# Mutations in an antibody Fv against an ArsR/SmtB family regulator

The target is a metalloregulator ArsR/SmtB family transcription factor from Chloroflexota.

Target sequence: MESEQYEECLMLLKAVADESRLRMVGLMSERAYTVSEMANVFNLTEPTVSHHVSKLHAAGLLRLRMEGNQRFYSINEKRLATLKAYVNGIEKLPTRAEKAKLDTAWIEALEWSEADKKVLRDYTANGKLTQLPVKTAKFLVVLKWLLTKFEPGTHYTEKQVNAILGSAHEDFATLRRSMVDYGYMRRERGGGDYWLTPEDEKSS

Starting Fv, numbered sequentially along each chain: VH: QVQLVQSGAEVKKPGASVKVSCKASGYGSTDLLIHWVRQAPGQRLEWMGWIQIGSVGTKYSQKFQGRVTITRDTSASTAYMELSSLRSEDTAVYYCAGLNLGSEDATSLVYWGQGTLVTVSS VL: DIQMTQSPSTLSASVGDRVTITCRASQSIRDNLAWYQQKPGKAPKLLIYDASSLHSGVPSRFSGSGSGTEFTLTISSLQPDDFATYYCQQDYRYKVTFGQGTKVEIK

All structures and outcomes here are computed predictions about the binding interface, and none is measured.

## VL p.Arg93Ser

VL Arg93, in CDR-L3, shares a backbone-to-backbone hydrogen bond with target Val134. What happens with serine in its place?

Result: The variant is a far poorer predicted binder, so the starting design remains the template, the best design so far. No reliable binding arrangement emerges. A backbone bond does not require arginine, so the effect may depend on the surrounding loop.

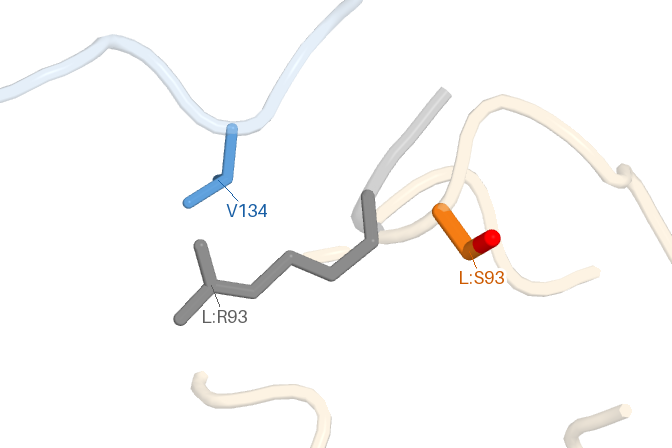
VL p.Arg93Ser is overlaid on the template's pose near target Val134, with the old side chain gray, the new one orange and the target blue. Here and below, any dashes link polar atoms that lie close in one sampled model; some don't hold up in repeat predictions, and the text doesn't count them.

## VH p.Ser108Asp

VH Ser108, in CDR-H3, has no consistent contact with the target. How does aspartate fare here?

Result: The mutation is computed to be favorable and joins the template. VH Asp108 forms a salt bridge with target Lys135, which loses its hydrogen bond to VL Asn32, while VL Asp91 gains hydrogen bonds to target Thr136. Added negative charge beside the lysine probably explains the gain.

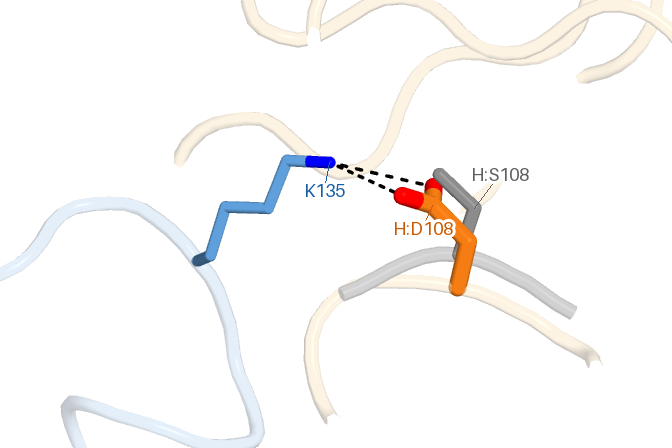
VH p.Ser108Asp is shown with target Lys135.

## VH p.Gln52Ala + VH p.Gly57Ala + VL p.Tyr94His

In CDR-H2, VH Gln52 packs against and hydrogen-bonds to target Tyr184, while VH Gly57 grazes target Tyr182 and Tyr184. In CDR-L3, VL Tyr94 bonds to the backbone of target Pro133 and rests against Val134 and Phe139. What do two alanines and a histidine do?

Result: Together they are computed to be strongly unfavorable and are dropped. The complex cannot be modelled with confidence. Losing the glutamine's hydrogen bond may contribute, but the three effects cannot be separated here.

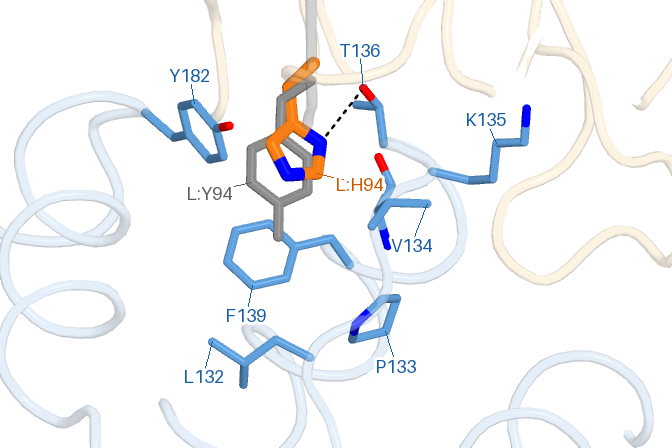
VL p.Tyr94His is shown with target Pro133, Val134 and Phe139.

## VH p.Gly57Ala

VH Gly57 lies just within reach of target Tyr182 and Tyr184. What does adding a methyl group do by itself?

Result: This is a poorer predicted binder, and glycine stays. VH Ala57 packs against target Tyr184, but VH Glu104 now sits near the like-charged target Asp122, and VL Asp91 loses its bond to the backbone of target Thr136. A side chain here may shift how the Fv sits.

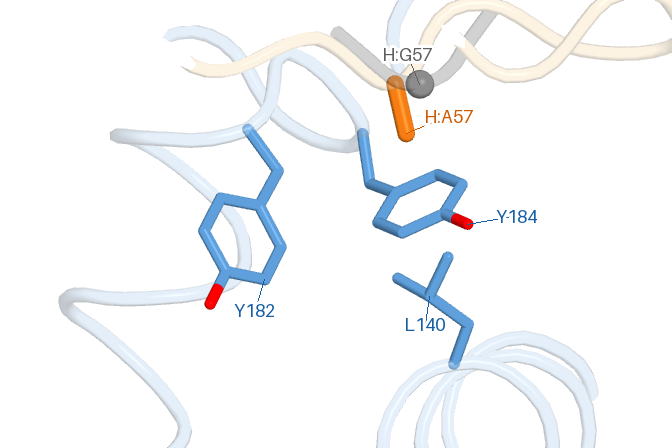
VH p.Gly57Ala is shown with target Leu140, Tyr182 and Tyr184.

## VH p.Trp50Leu + VH p.Gly102Arg

VH Trp50, in CDR-H2, lies against target Thr136, Leu140 and Tyr182. VH Gly102, in CDR-H3, brushes target Ala115 and Asp116. How do leucine and arginine compare?

Result: The pair gives a much poorer predicted binder with no dependable pose, and the template stands. Leucine probably cannot cover the patch that tryptophan's broad ring spans, though the arginine may also be responsible.

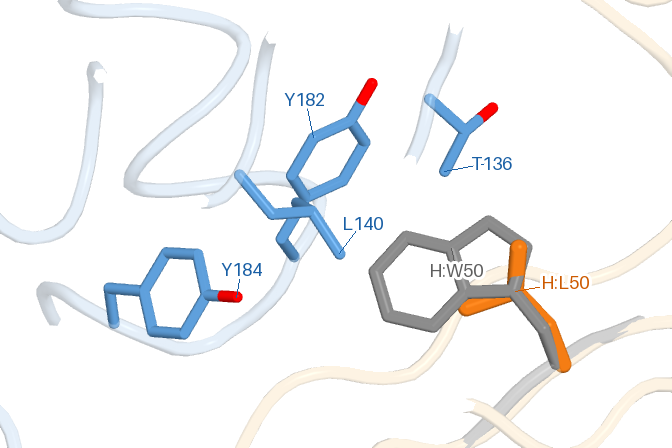
VH p.Trp50Leu is overlaid on the template's pose near target Thr136, Leu140 and Tyr182.

## VL p.Tyr94Phe

VL Tyr94 contacts target Val134 and Phe139 and hydrogen-bonds to the backbone of Pro133. What follows from removing its hydroxyl?

Result: The change is computed to be roughly neutral and is not kept. VL Phe94 lacks the hydrogen bond and packs against target Phe139 and Tyr182, suggesting that the hydroxyl is dispensable or that new packing offsets its loss.

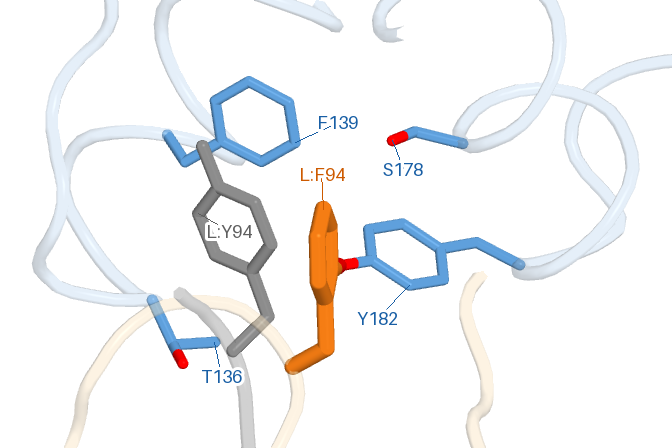
VL p.Tyr94Phe is shown near target Phe139 and Tyr182, with the template overlaid on the variant's pose.

## VH p.Ser55Leu

VH Ser55, in CDR-H2, makes only glancing contact with target Tyr184. How does a larger, nonpolar residue fare?

Result: Leucine is computed to be unfavorable, so serine stays. VH Leu55 finds no lasting partner on the target. The contacts explain little, although leaving a hydrophobic group in water could be costly.

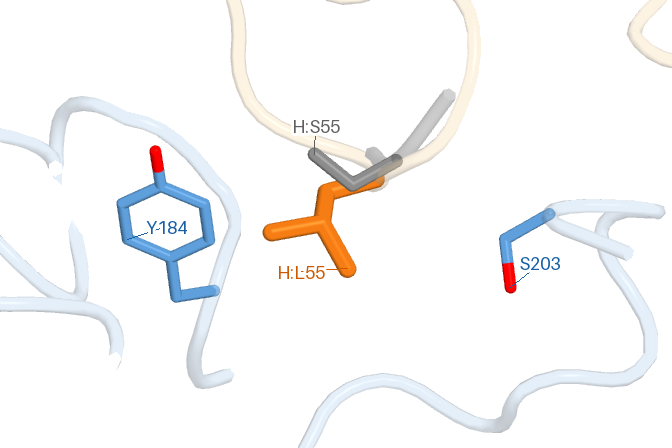
VH p.Ser55Leu is shown with target Tyr184 and Ser203.

## VH p.Thr58Ile + VH p.Thr107Tyr

VH Thr58, in CDR-H2, pairs its backbone with that of target Tyr182. VH Thr107, in CDR-H3, leans on target Lys135. What is the effect of isoleucine and tyrosine?

Result: The variant is a better predicted binder and becomes the template. VH Ile58 keeps the backbone bond. VH Tyr107 hydrogen-bonds to the backbone of target Ala115 and packs against Val119, Ala137 and Lys138. The reach of its ring and hydroxyl is a plausible cause, but neither mutation is tested alone.

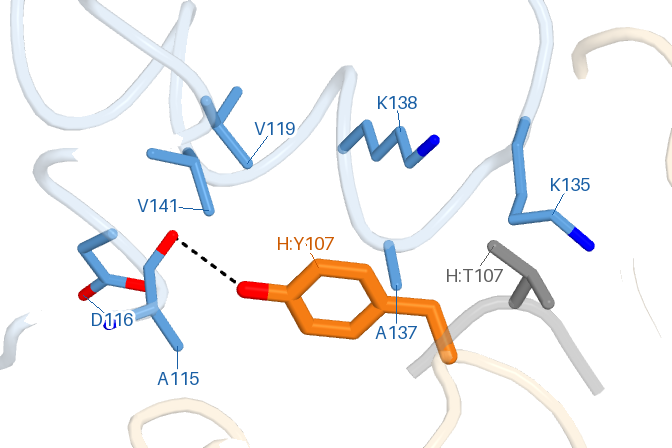
VH p.Thr107Tyr is shown with target Ala115, Val119, Ala137 and Lys138.

## VL p.Tyr94Val

In this template, VL Tyr94 packs only against target Phe139. What happens when a small, branched side chain replaces the ring?

Result: Predicted binding is about the same, and the template is unchanged. VL Val94 touches target Tyr182 and bonds through its backbone to target Thr136, while VL Asp50 gains a salt bridge with target Lys138. An aromatic ring seems unnecessary here.

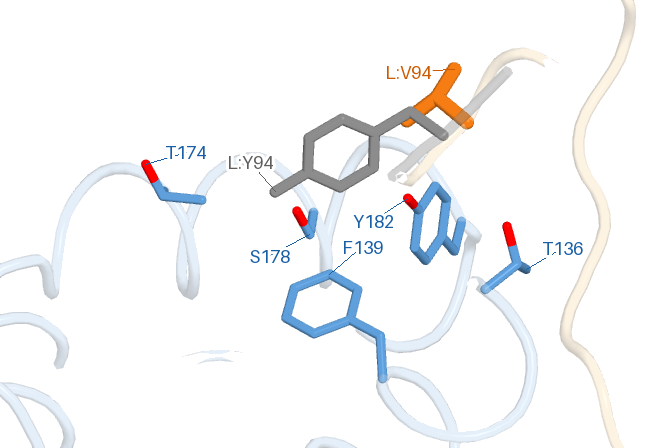
VL p.Tyr94Val is shown with target Thr136, Phe139 and Tyr182.

## VL p.Tyr94Arg

VL Tyr94 still rests on target Phe139. How does a long, positively charged side chain compare?

Result: Arginine is computed to be favorable and is carried forward. VL Arg94 only skims target Thr136, Thr174, Ser178 and Tyr182, so its contacts do not account for the gain.

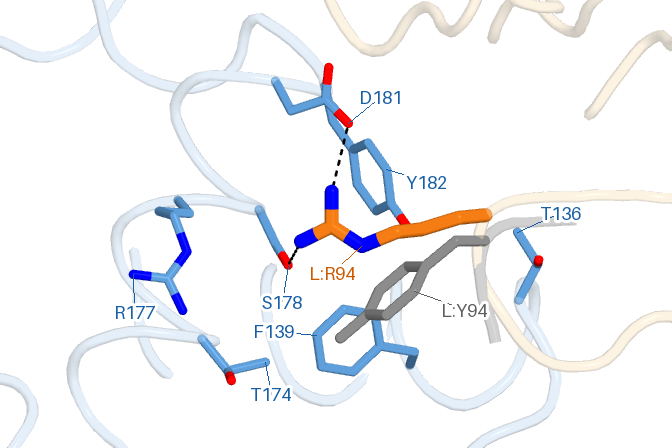
VL p.Tyr94Arg is shown with target Thr136, Thr174, Ser178 and Tyr182.

## VL p.Arg30Glu + VL p.Asp91Glu + VL p.Arg93Ser

VL Arg30, in CDR-L1, grazes target Val134. In CDR-L3, VL Asp91 contacts target Lys135 and hydrogen-bonds to Thr136, while VL Arg93 pairs backbones with target Val134. What does this more acidic combination do?

Result: It makes a better predicted binder, and all three mutations enter the template. VL Glu91 adds a bond to the backbone of target Thr136, and VL Glu30 has no stable contact. VL Ser93 hardly meets target Val134, whose backbone bond passes to VL Arg94.

That handover may explain why serine is now tolerated when it was so damaging alone. Glutamate's reach and the reduced positive charge near target Lys135 may also help, though no single mutation can be credited.

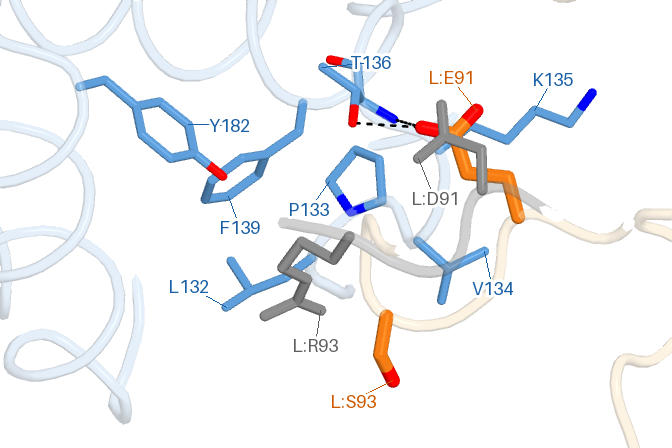
VL p.Asp91Glu + VL p.Arg93Ser are shown with target Val134, Lys135 and Thr136.

## VH p.Gly102Lys

The backbone of VH Gly102 now hydrogen-bonds to target Ser113. What does lysine do at this point in CDR-H3?

Result: The mutation is computed to be unfavorable and is set aside. VH Lys102 packs against target Ser113 without the hydrogen bond. Glycine's flexibility may be what lets the backbone make that bond.

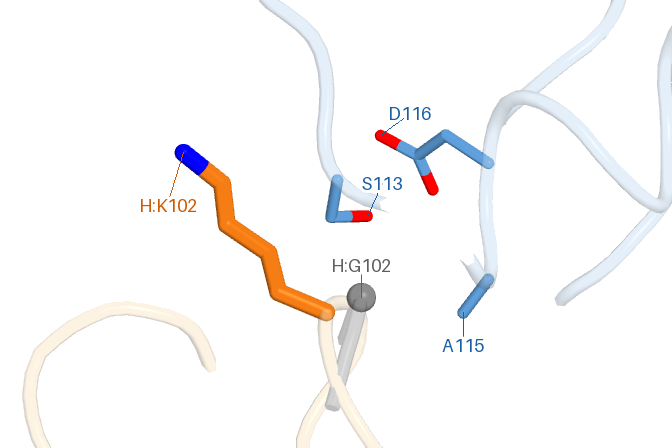
VH p.Gly102Lys is shown with target Ser113, Ala115 and Asp116.

## VL p.Glu91Tyr + VL p.Arg94Phe

VL Glu91 lies against target Lys135 and hydrogen-bonds to Thr136. VL Arg94 bonds to the backbones of target Pro133 and Val134 and packs against Val134 and Phe139. How do two aromatic residues fare?

Result: A far poorer predicted binder results, with no trustworthy placement on the target, and neither mutation is kept. A bulky, neutral ring at VL 91 may disrupt the bonds to target Thr136, but it is not tested separately.

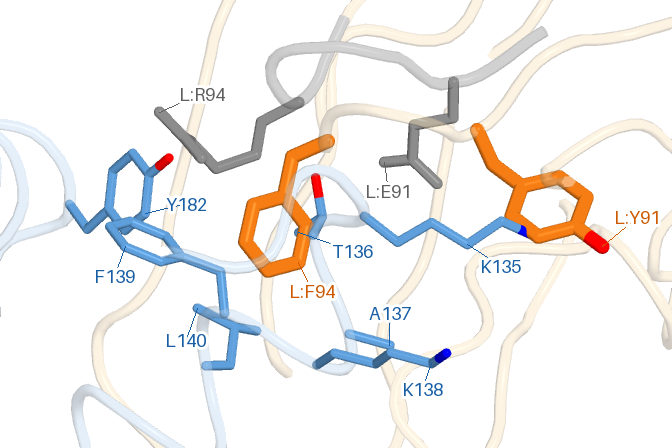
VL p.Glu91Tyr + VL p.Arg94Phe are overlaid on the template's pose near target Lys135, Thr136 and Phe139.

## VH p.Gln52Met

VH Gln52 touches target Leu140 and hydrogen-bonds to Tyr184. What happens with methionine, similar in size but nonpolar?

Result: The variant is a poorer predicted binder, so glutamine stays. VH Met52 keeps the contact with target Leu140 but loses the hydrogen bond, which suggests that the polar tip matters.

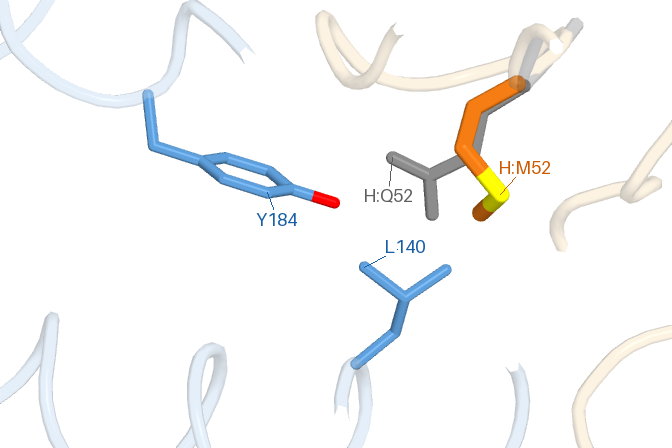
VH p.Gln52Met is shown with target Leu140 and Tyr184.

## VH p.Gly57Phe

VH Gly57 remains in light contact with target Tyr182 and Tyr184. What comes of placing a phenyl ring beside them?

Result: This is computed to be highly unfavorable, and the template holds. VH Phe57 packs against target Tyr182 and Gly183, but VH Gln52 loses its contacts with target Leu140 and Tyr184, and VH Val56 also leaves that tyrosine. Taken with the alanine variant, this suggests that more bulk here brings more disruption.

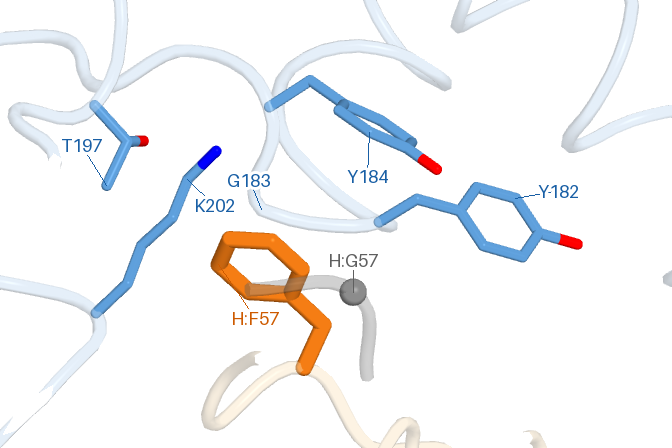
VH p.Gly57Phe is shown with target Tyr182, Gly183 and Tyr184.

## VH p.Gln52Glu + VH p.Gly102Lys + VL p.Ser93Ile

VH Gln52 contacts target Leu140 and Tyr184, VH Gly102 bonds to target Ser113, and VL Ser93 brushes target Val134. What is the net effect of glutamate, lysine and isoleucine?

Result: The combination is computed to be about neutral and is not adopted. VH Glu52 preserves the packing and the hydrogen bond, and VL Ile93 stays marginal. VH Lys102 again loses the backbone bond but now forms a salt bridge with target Asp116, which may offset the cost seen with lysine alone.

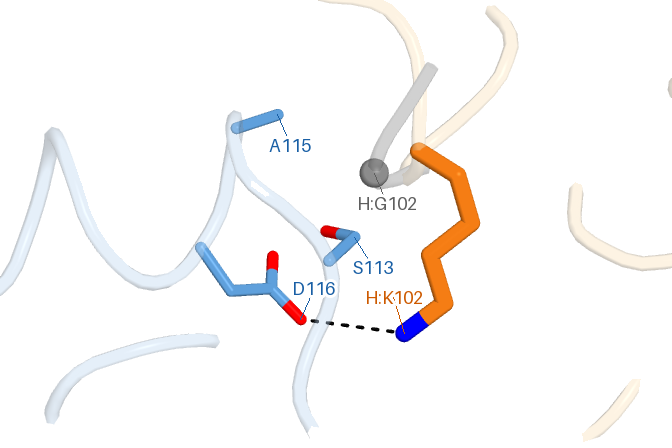
VH p.Gly102Lys is shown in this variant with target Ser113, Ala115 and Asp116.

## VL p.Arg94Phe

VL Arg94 hydrogen-bonds to the backbones of target Pro133 and Val134 and touches Phe139. What does phenylalanine do with VL Glu91 left in place?

Result: Phenylalanine gives a poorer predicted binder, and arginine stays. VL Phe94 packs along target Pro133 to Thr136 and against Phe139, keeping the bond to Val134 but losing the one to Pro133. Broader packing apparently cannot replace arginine's polar character. The setback is smaller than with VL p.Glu91Tyr included, implying that the tyrosine adds its own harm.

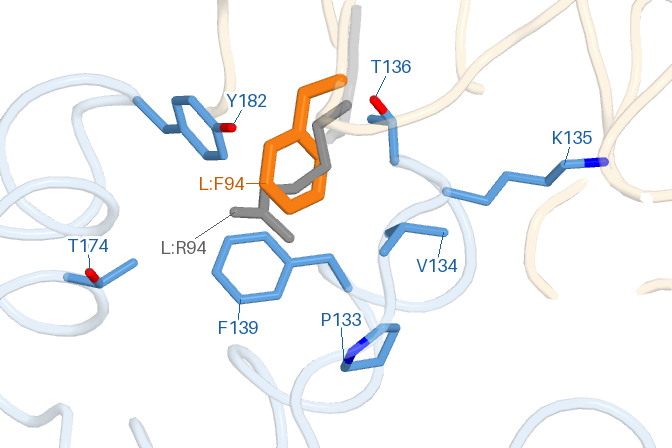
VL p.Arg94Phe is shown with target Pro133, Val134 and Phe139.

## The resulting design

The best design overall carries VH p.Thr58Ile + p.Thr107Tyr + p.Ser108Asp and VL p.Arg30Glu + p.Asp91Glu + p.Arg93Ser + p.Tyr94Arg. It is a far better predicted binder than the starting Fv, and its interface is modelled with confidence.

Final sequences: VH: QVQLVQSGAEVKKPGASVKVSCKASGYGSTDLLIHWVRQAPGQRLEWMGWIQIGSVGIKYSQKFQGRVTITRDTSASTAYMELSSLRSEDTAVYYCAGLNLGSEDAYDLVYWGQGTLVTVSS VL: DIQMTQSPSTLSASVGDRVTITCRASQSIEDNLAWYQQKPGKAPKLLIYDASSLHSGVPSRFSGSGSGTEFTLTISSLQPDDFATYYCQQEYSRKVTFGQGTKVEIK

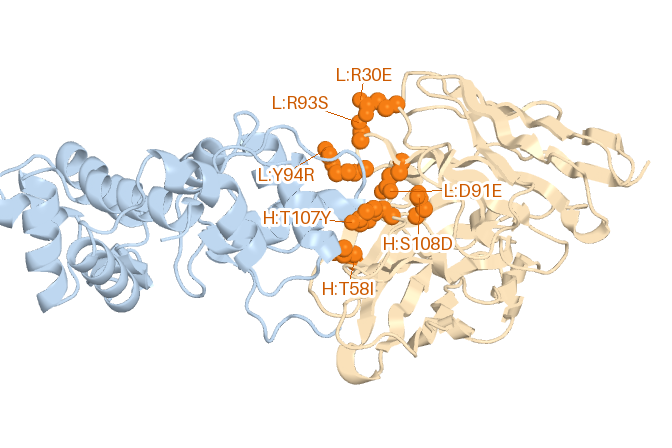
The whole complex is shown with the target pale blue, the Fv pale orange and the side chains that differ from the start as orange spheres.

## What this target wants

The predictions favor acidic side chains around target Lys135 and Thr136: VH Asp108 and VL Asp50 form salt bridges with the lysine, and VL Glu91 hydrogen-bonds to the threonine. Nearby, arginine is the preferred residue among those tried at VL 94, where it engages the backbone of target Pro133 and Val134.

They also favor designs with broad aromatic packing, from VH Trp50 against target Thr136, Leu140 and Tyr182 and from VH Tyr107 against target Ala137 and Lys138, although neither position is varied alone. VH 52 appears to need a polar tip for target Tyr184, while VH 58 meets target Tyr182 through its backbone.

The predictions argue against replacing VH Gly57, or placing leucine at VH 55 or tyrosine at VL 91. VH Gly102 is safest left alone, and tolerance for serine at VL 93 seems to depend on its neighbors. Extra packing is generally a poor trade when it displaces existing hydrogen bonds.